Scientist: A histidine on a strand of our target, a Burkholderia multivorans transcriptional regulator, meets two loops of the starting nanobody at once.

The target sequence is: MATKRSQKIPPPQRVEGIVFHVALHFDRWVEVIGVPFEHRGRTWAIHRSTLSDPHTPALYSVSDVETGRSLGHIMEPSIDGARTTAIQIIDRATPEQWTEFFRVAKPRARARTASA

The starting nanobody is: QVQLQESGGGLVQPGGSLRLSCAASGFSPLGSLAGWFRQAPGKEREFVAASGFLTDSTNYADSVKGRFTISTDNAKNTVYLQMNSLNSGDTAVYYCAALQYIGGSVTSAESYDYWGQGTQVTVSS

Here is the predicted structure of the unmutated complex.
């Protein structure tokens, strides 16, 4: 949900991004840039949601950088909200759920750095 | 392999309640979203509700808001649809569906990869 314009907005922040590919259904991929973070031995990235609905605001999702597989269909209005939700999902996963999440992921593309 | 099996359909009077269940197997709740769709005779399949398994994120069709509640039980790998204040317009075959990857609209049937066989809900006096 968008913040009302009458509310104070935090000052701009600089972050380092990672360019990688998010796995979509029908064996498709989309290149995104996201804000990376580490949790439970994986690199995740918070990125703009790849689901589009012209009648809703763009939201944030979280995906595993190596496999491109997205967590829980997270669609949060803020980067910090998306990160917090992702950590809760990751921490709630049983070992079997964790293993199954990575077993079915078959990424076609690897993440690349924005250097060069 | 994802497999989905609905249960809990039946005949109910107007104003009544019914709870549908969808048992899922081969399903990673970390990356998945479950949805309910319905199809009345002669009509196209329409979106009812969707929820992530491990999130509180839910989405409802306008026609069912306030009357239907989607929920999940991760220990049983099961999705529920609690249907209250039923009316004749709710008569349909109800389908459970699963989405393991993103990239489409959660309200669009074309975005869902796996489907159950359906369970009939009939609202009649």
């Amino acid at each position: 949900m968008a913040t009302k314009r009458s509310q104070k907005i935090p000052p701009p922040q600089r972050v380092e991004g990672i360019v990688f590919h998010v796995a979509l259904h029908f064996d498709r991929w989309v290149e995104v840039i996201g804000v990376p973070f580490e949790h439970r031995g994986r690199t995740w990235a918070i990125h703009r949601s790849t689901l589009s609905d012209p009648h809703t605001p763009a939201l944030y999702s979280v995906s595993d950088v190596e496999t491109g597989r997205s967590l829980g269909h997270i669609m949060e209005p803020s980067i910090d909200g998306a990160r917090t939700t992702a950590i809760q999902i990751i921490d709630r996963a049983t070992p079997e759920q964790w293993t199954e999440f990575f077993r079915v992921a078959k990424p076609r593309a690897r993440a690349r750095t924005a250097s060069a | 392999q994802v497999q989905l099996q609905e249960s809990g359909g039946g005949l109910v009077q107007p104003g009544g309640s019914l709870r549908l269940s969808c048992a899922a197997s081969g399903f990673s709740p970390l990356g998945s979203l479950a949805g309910w769709f319905r199809q009345a005779p002669g009509k196209e399949r329409e979106f009812v509700a969707a929820s992530g398994f491990l999130t509180d994120s839910t989405n409802y069709a306008d026609s069912v808001k306030g009357r239907f509640t989607i929920s999940t039980d991760n220990a049983k790998n099961t999705v529920y649809l609690q249907m209250n204040s039923l009316n004749s317009g709710d008569t349909a075959v109800y389908y459970c569906a699963a989405l393991q990857y993103i990239g489409g609209s959660v309200t669009s049937a074309e975005s869902y990869d796996y489907w159950g066989q359906g369970t009939q809900v009939t609202v009649s006096s």

How do they fit together?

Colleague: All the structures and binding effects here are predictions, and experiments might show something different. Numbering runs sequentially along each chain, with no antibody scheme. That histidine is target His73, touched by binder Gly31 and Leu33 in CDR1 and Leu99 in CDR3. Binder Leu30 rests against the target's helical residues Ile89, Ala93, Trp98 and Phe101, while binder Tyr101 and Ile102 lie along the strand carrying target His25. Each mutant is compared with the template, the best design so far.

Scientist: What does p.Leu99Ser do?

Colleague: Binder Leu99 lies against target His73 and hydrogen-bonds to it through its backbone. The swap is computed to be neutral, so the template stays. Serine bonds to target His25 instead, and its neighbors gain backbone bonds while binder Ile102 loses its own to His25. These changes may cancel.

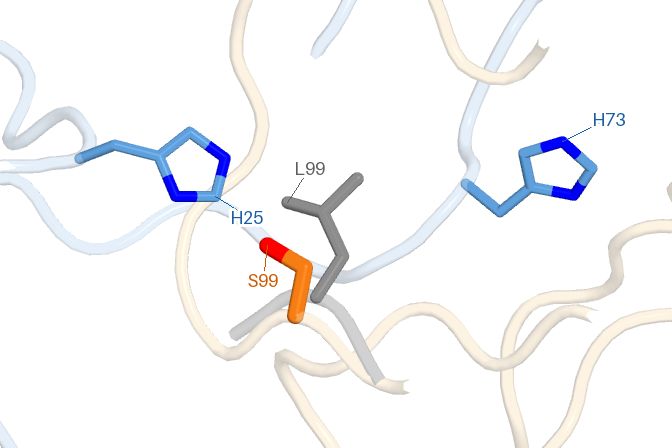
The p.Leu99Ser swap, with the old side chain gray, the new one orange, and target His25 and His73 blue. In every panel, a dashed line is a polar contact in that particular model; the description keeps to bonds found in a majority of the models.

Scientist: And p.Ser111Asn, further along CDR3?

Colleague: Binder Ser111 only grazes target His25. The prediction is essentially unchanged, and serine stays. Asparagine remains just as peripheral, although binder Asp113 gains a hydrogen bond to that histidine.

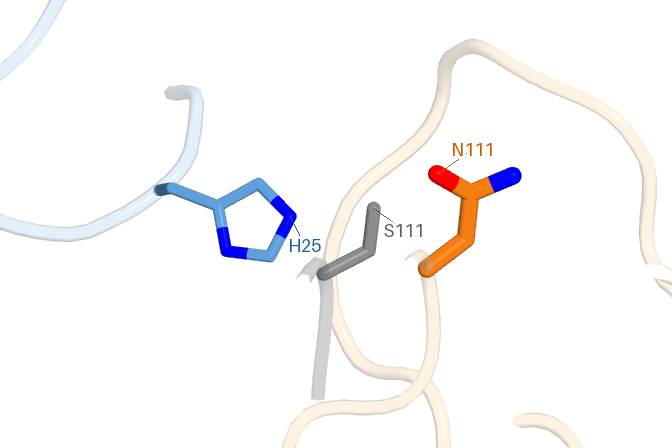
The p.Ser111Asn swap beside target His25.

Scientist: What about a longer side chain there, p.Ser111Arg?

Colleague: Replacing the same glancing contact is again computed to be neutral, and the swap is dropped. Arginine does lie against target His25, but perhaps restraining such a flexible chain offsets the contact.

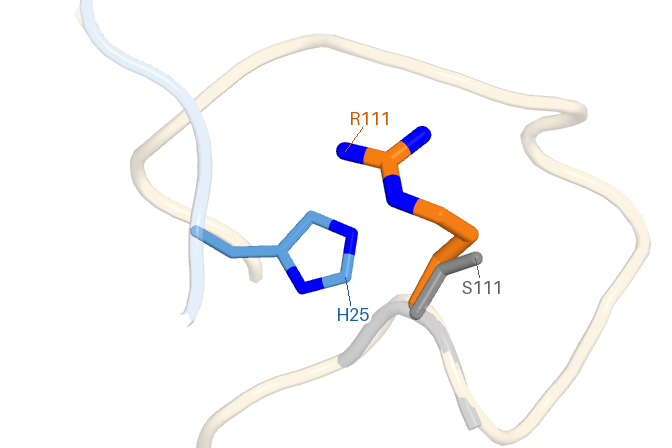
The p.Ser111Arg swap beside target His25.

Scientist: How does p.Leu54Phe fare in CDR2?

Colleague: Binder Leu54 touches target Ile89, and its backbone bonds to target Arg92. This mutant is computed to be favorable and becomes the template. Phenylalanine keeps both interactions and also presses against Arg92. Its broad ring probably covers more of the helix, including the arginine's nonpolar stem.

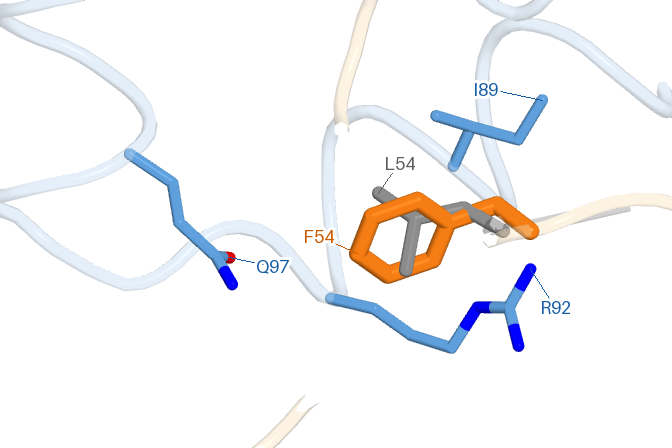
The p.Leu54Phe swap with target Ile89, Arg92 and Gln97.

Scientist: What happens with p.Ser28Val in CDR1?

Colleague: In the template, binder Ser28 bonds to the backbone of target Gln97 and touches target Glu100 and Phe101. The swap is computed to be unfavorable and is discarded. The nanobody shifts: valine bonds to Gln97 through its own backbone, binder Phe27 moves onto the helix, and binder Leu30 loses its backbone pairing with target Gly72. Serine's small size and hydroxyl probably help seat the loop.

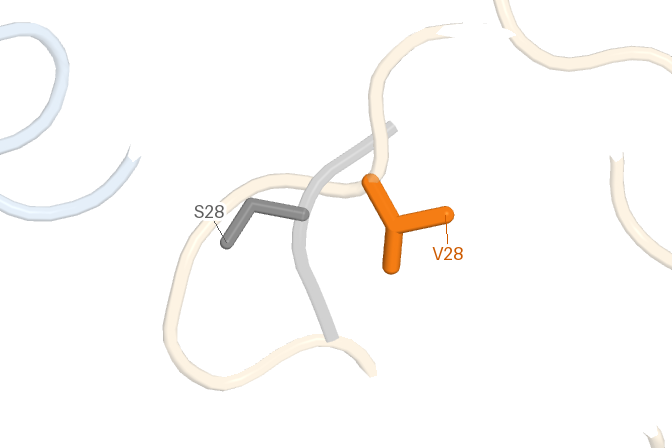
The p.Ser28Val swap, with the old binder laid onto the new pose.

Scientist: Does branching matter in p.Ile102Leu?

Colleague: Binder Ile102 touches target Val22, Leu24, Thr50, Ser70 and His73, and pairs backbones with target His25. The computed result is about level, so isoleucine stays. Leucine keeps the pairing and sits against target Leu51 and Ser70, suggesting that either hydrophobic shape fits.

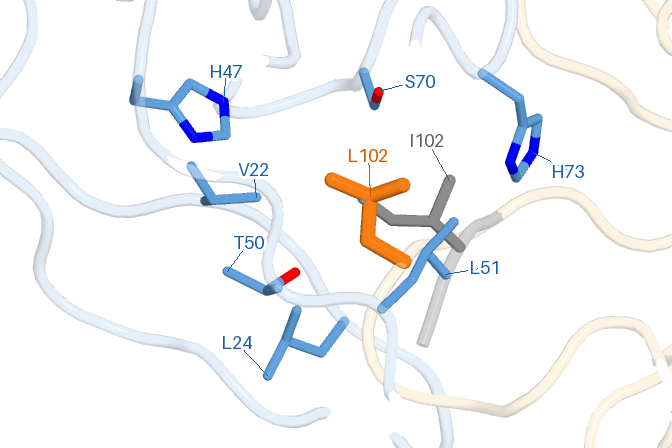
The p.Ile102Leu swap amid target residues including Val22, Leu24, Leu51 and Ser70.

Scientist: What about p.Thr55Asn together with p.Tyr101Phe?

Colleague: Binder Thr55 in CDR2 brushes target Gly72 and Ile89, while Tyr101 covers target Ala23, Leu24, His25 and Val104. The pair is computed to be neutral and isn't kept. Asparagine bonds to the Gly72 backbone, and the new ring keeps the strand contacts while trading target Val104 for Lys106. The tyrosine hydroxyl looks dispensable, though neither swap is tested alone.

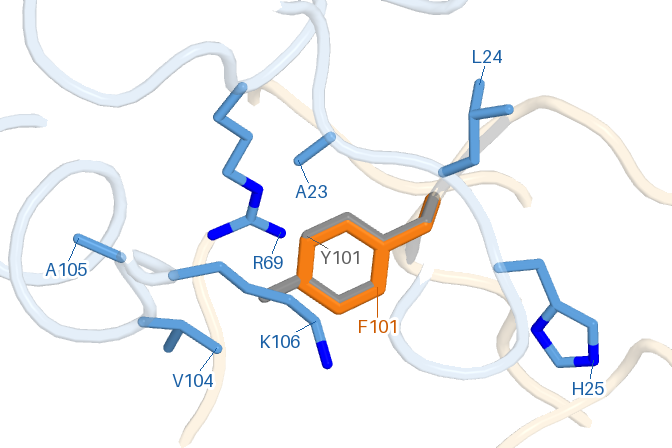
The p.Tyr101Phe swap near target Ala23, Leu24, His25, Val104 and Lys106.

Scientist: And adding a side chain in CDR3 with p.Gly103Asn?

Colleague: Binder Gly103 skims target Leu24, His25, Arg28, Thr50 and Leu51. No real change is computed, and the template stands. Asparagine contacts Leu24 and His25 and bonds to the latter's backbone, but binder Gly31 and Ile102 lose backbone bonds to the target, possibly offsetting that gain.

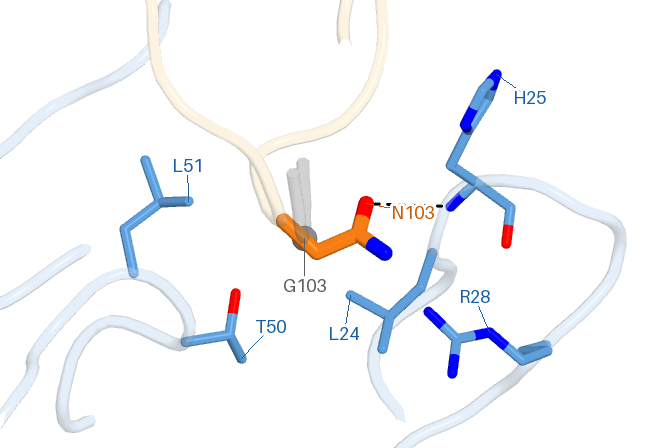
The p.Gly103Asn swap with target Leu24, His25, Arg28, Thr50 and Leu51.

Scientist: What does p.Ser111Ala show?

Colleague: It removes the hydroxyl from a binder serine that hardly reaches target His25. This too is computed to be neutral and is left behind. The backbones of binder Ala111 and Glu110 bond to His25, while binder Gly31 loses its bond to target His73. Position 111 seems tolerant of quite different side chains.

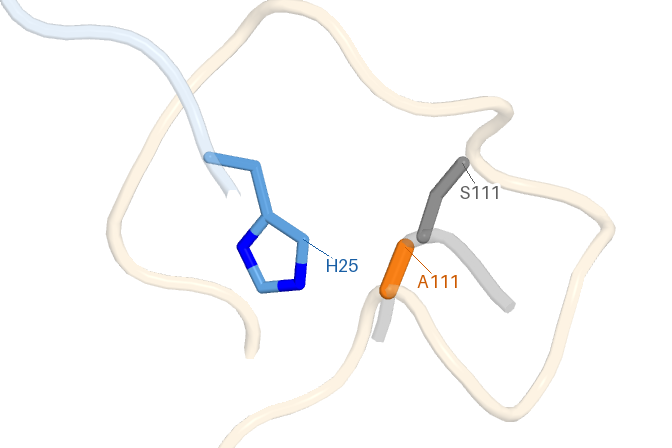
The p.Ser111Ala swap beside target His25.

Scientist: How about introducing a charge with p.Gln100Glu?

Colleague: Binder Gln100 in CDR3 has only faint contact with target Arg69. The mutant comes out even in the predictions, so glutamine stays. Glutamate does form a salt bridge with Arg69, but the cost of taking water away from both charges may consume the benefit.

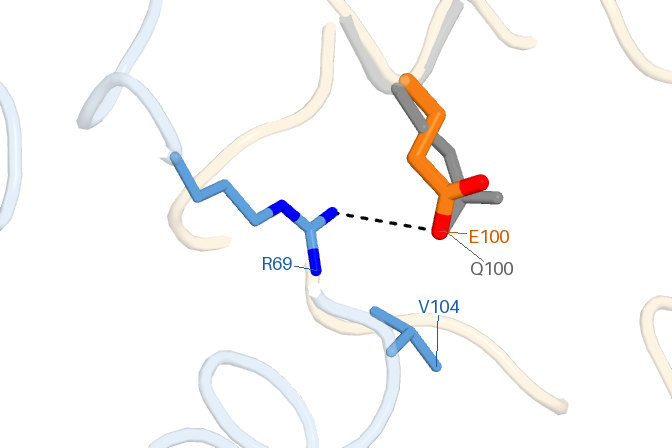
The p.Gln100Glu swap with target Arg69 and Val104.

Scientist: What follows from p.Leu99Val plus p.Tyr101Arg?

Colleague: In this template, binder Leu99 just brushes target His73, and Tyr101 still covers target Ala23 to His25 and Val104. The combination is computed to be unfavorable and is dropped. Valine touches His25, while arginine pairs backbones with it and forms a salt bridge with target Asp27. However, binder Gly31 and Ile102 lose their backbone bonds. Removing the aromatic ring may unsettle the loop, but either swap could contribute.

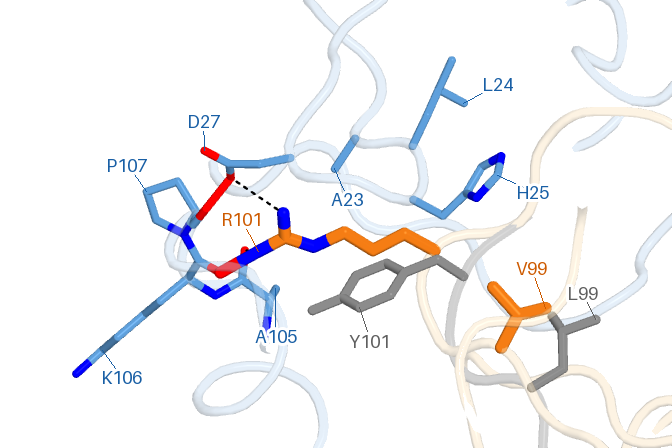
The p.Tyr101Arg and p.Leu99Val swaps near target Ala23, Leu24, His25 and Asp27.

Scientist: And p.Ser28Gly with p.Thr55Ile?

Colleague: Binder Ser28 holds the backbone of target Gln97, and Thr55 lightly touches target Gly72 and Ile89. This mutant is computed to be strongly unfavorable, so the template stays. No reliable bound arrangement emerges, leaving no contacts to explain it. Losing the serine's bond is a plausible cause, but so is the bulkier isoleucine.

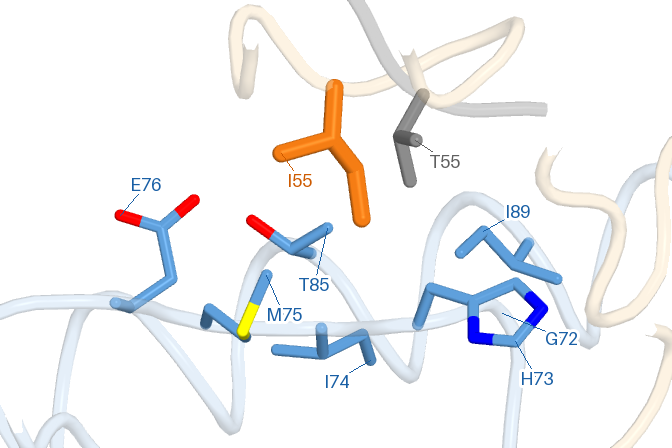
The p.Thr55Ile swap near target Gly72, His73, Met75 and Ile89.

Scientist: What does p.Gly52Pro do in CDR2?

Colleague: Binder Gly52 has no consistent contact with the target. Proline is computed to be favorable, and it joins Phe54 in the template. Its ring rests on target His73, while binder Thr55 gains a bond to the target Gly72 backbone and binder Tyr101 reaches target Arg69. Proline probably adds contact surface and stiffens the loop in a useful shape.

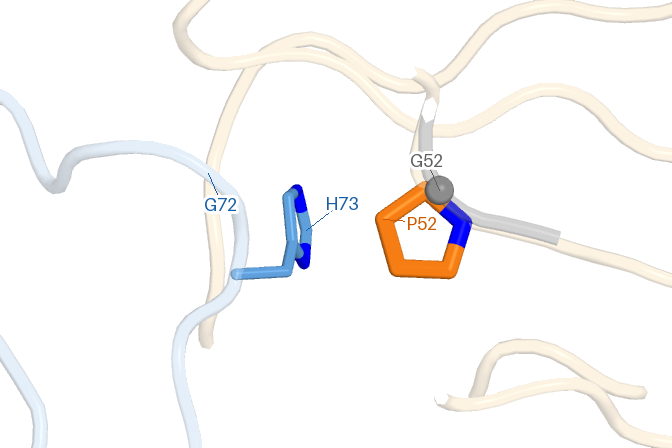
The p.Gly52Pro swap with target Gly72 and His73.

Scientist: How does p.Ser28Val behave on this template?

Colleague: Binder Ser28 still bonds to target Gln97 and touches target Glu100 and Phe101. Here the swap is computed to be strongly unfavorable, and serine stays. The nanobody shifts again, with valine's backbone bonding to Gln97, and both binder Leu30 and Gly31 lose their backbone bonds to the target. That supports the idea that serine positions CDR1.

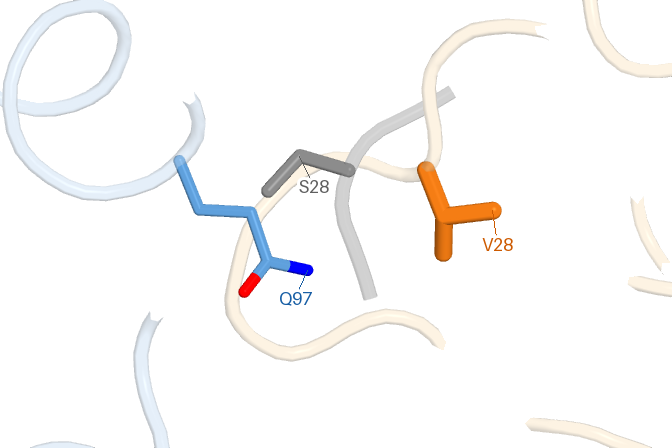
The p.Ser28Val swap near target Gln97, with the old binder laid onto the new pose.

Scientist: What about p.Gly31Arg with p.Asp113Glu?

Colleague: Binder Gly31 bonds through its backbone to target His73, and Asp113 in CDR3 bonds to target His25. Together the swaps are computed to be unfavorable, and neither is kept. Both bonds survive and both side chains add packing, but the new arginine sits close to the positive charge of target Arg69, which loses its bond to binder Ser32. Repulsion is a likely cause, although the glutamate's effect can't be separated.

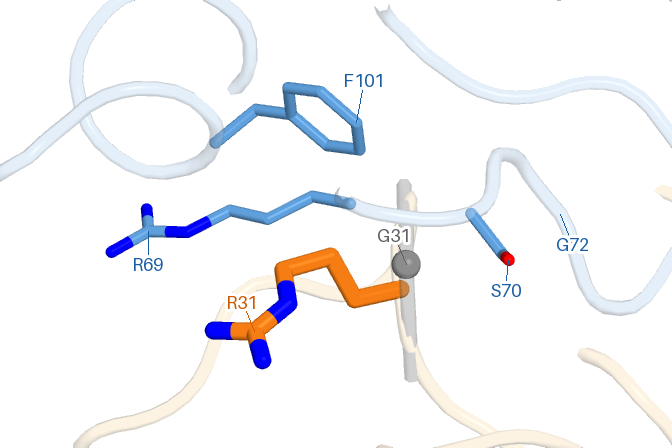
The p.Gly31Arg swap with target Arg69, Ser70, Gly72 and Phe101.

Scientist: And p.Pro29Val with p.Gly103Asp?

Colleague: Binder Pro29 in CDR1 leans on target Gln97, while Gly103 now only grazes target Leu24. This pair is computed to be favorable, and both enter the template. Valine keeps the Gln97 contact. Aspartate lies against target Leu24 and His25, bonds to the histidine's backbone and side chain, and forms a salt bridge with target Arg28. That network may explain the gain, though valine could share in it.

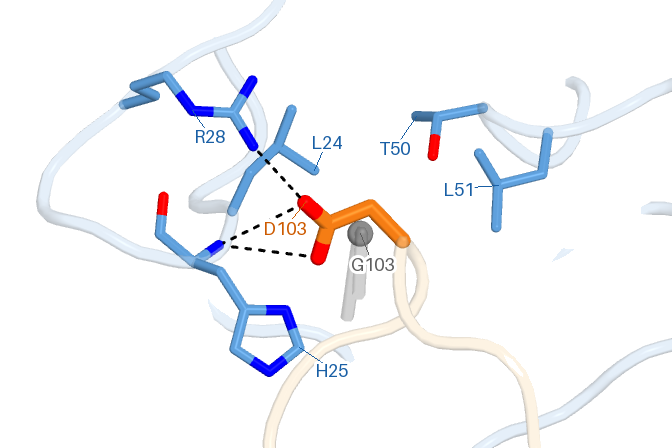
The p.Gly103Asp swap with target Leu24, His25, Arg28, Thr50 and Leu51.

Scientist: What does p.Ile102Leu do in this setting?

Colleague: Binder Ile102 now touches target Ser70 and Met75. Once more the swap is computed to be neutral, and isoleucine remains. Leucine keeps only the Ser70 contact, so the exact packing here seems to matter little.

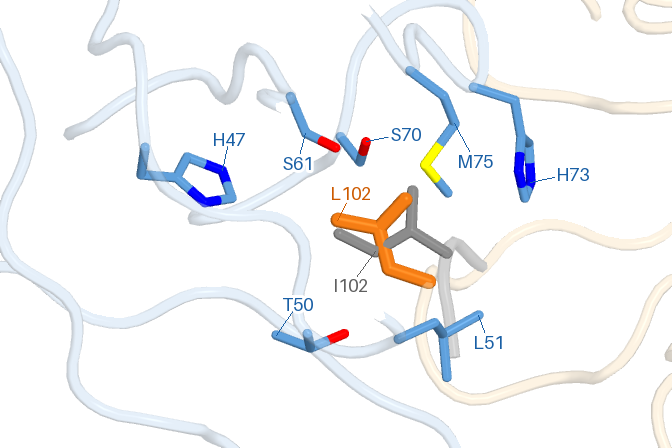
The p.Ile102Leu swap amid target residues including Leu51, Ser70, His73 and Met75.

Scientist: And p.Asp103Gln?

Colleague: Binder Asp103 engages target Leu24, His25 and Arg28. Glutamine is computed to be unfavorable, so aspartate stays. The amide keeps the packing and the bond to the His25 backbone, but loses the salt bridge and the bond to the histidine's side chain. Since asparagine brings no gain on an earlier template, the negative charge probably matters, perhaps along with aspartate's short reach.

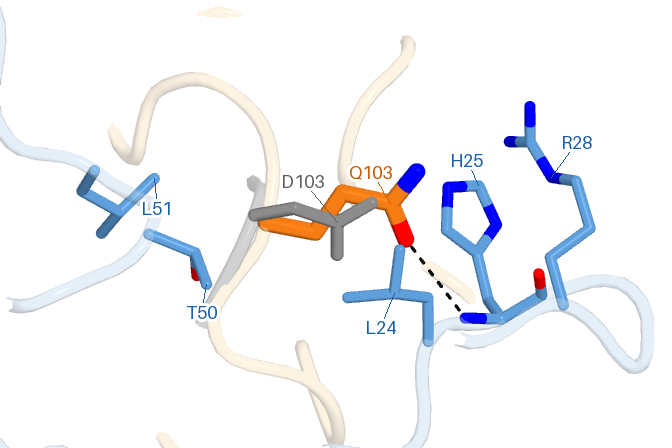
The p.Asp103Gln swap with target Leu24, His25, Arg28, Thr50 and Leu51.

Scientist: Which design is best overall?

Colleague: The one carrying p.Pro29Val, p.Gly52Pro, p.Leu54Phe and p.Gly103Asp. It is computed to be far more favorable than the start, and its interface is predicted with confidence.

Its sequence is: QVQLQESGGGLVQPGGSLRLSCAASGFSVLGSLAGWFRQAPGKEREFVAASPFFTDSTNYADSVKGRFTISTDNAKNTVYLQMNSLNSGDTAVYYCAALQYIDGSVTSAESYDYWGQGTQVTVSS

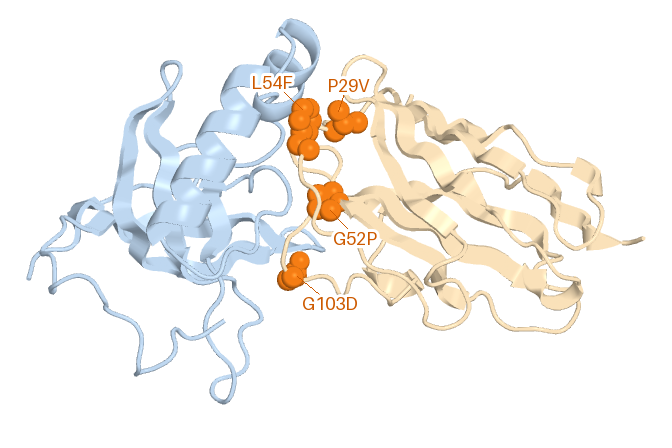
The whole final complex, with the target pale blue, the binder pale orange and the changed side chains as orange spheres.

Scientist: So what does this target want from a binder?

Colleague: The predictions favor nonpolar cover for the target's helices, with binder Leu30 against Ile89, Ala93, Trp98 and Phe101, and an aromatic ring at binder position 54 over Ile89 and Arg92. They favor serine at binder 28, proline at 52 against target His73, and aspartate at 103 to meet target His25 and Arg28. Along CDR3, either tyrosine or phenylalanine appears acceptable at 101, and isoleucine or leucine at 102, while the swaps at 111 offer nothing.

They argue against replacing binder Ser28 and, less certainly because those swaps come in pairs, against arginine at binder 31 or 101. A new salt bridge alone doesn't ensure better predicted binding. The favored designs add close contacts while keeping CDR1 seated, with binder Leu30 paired to the backbone of target Gly72.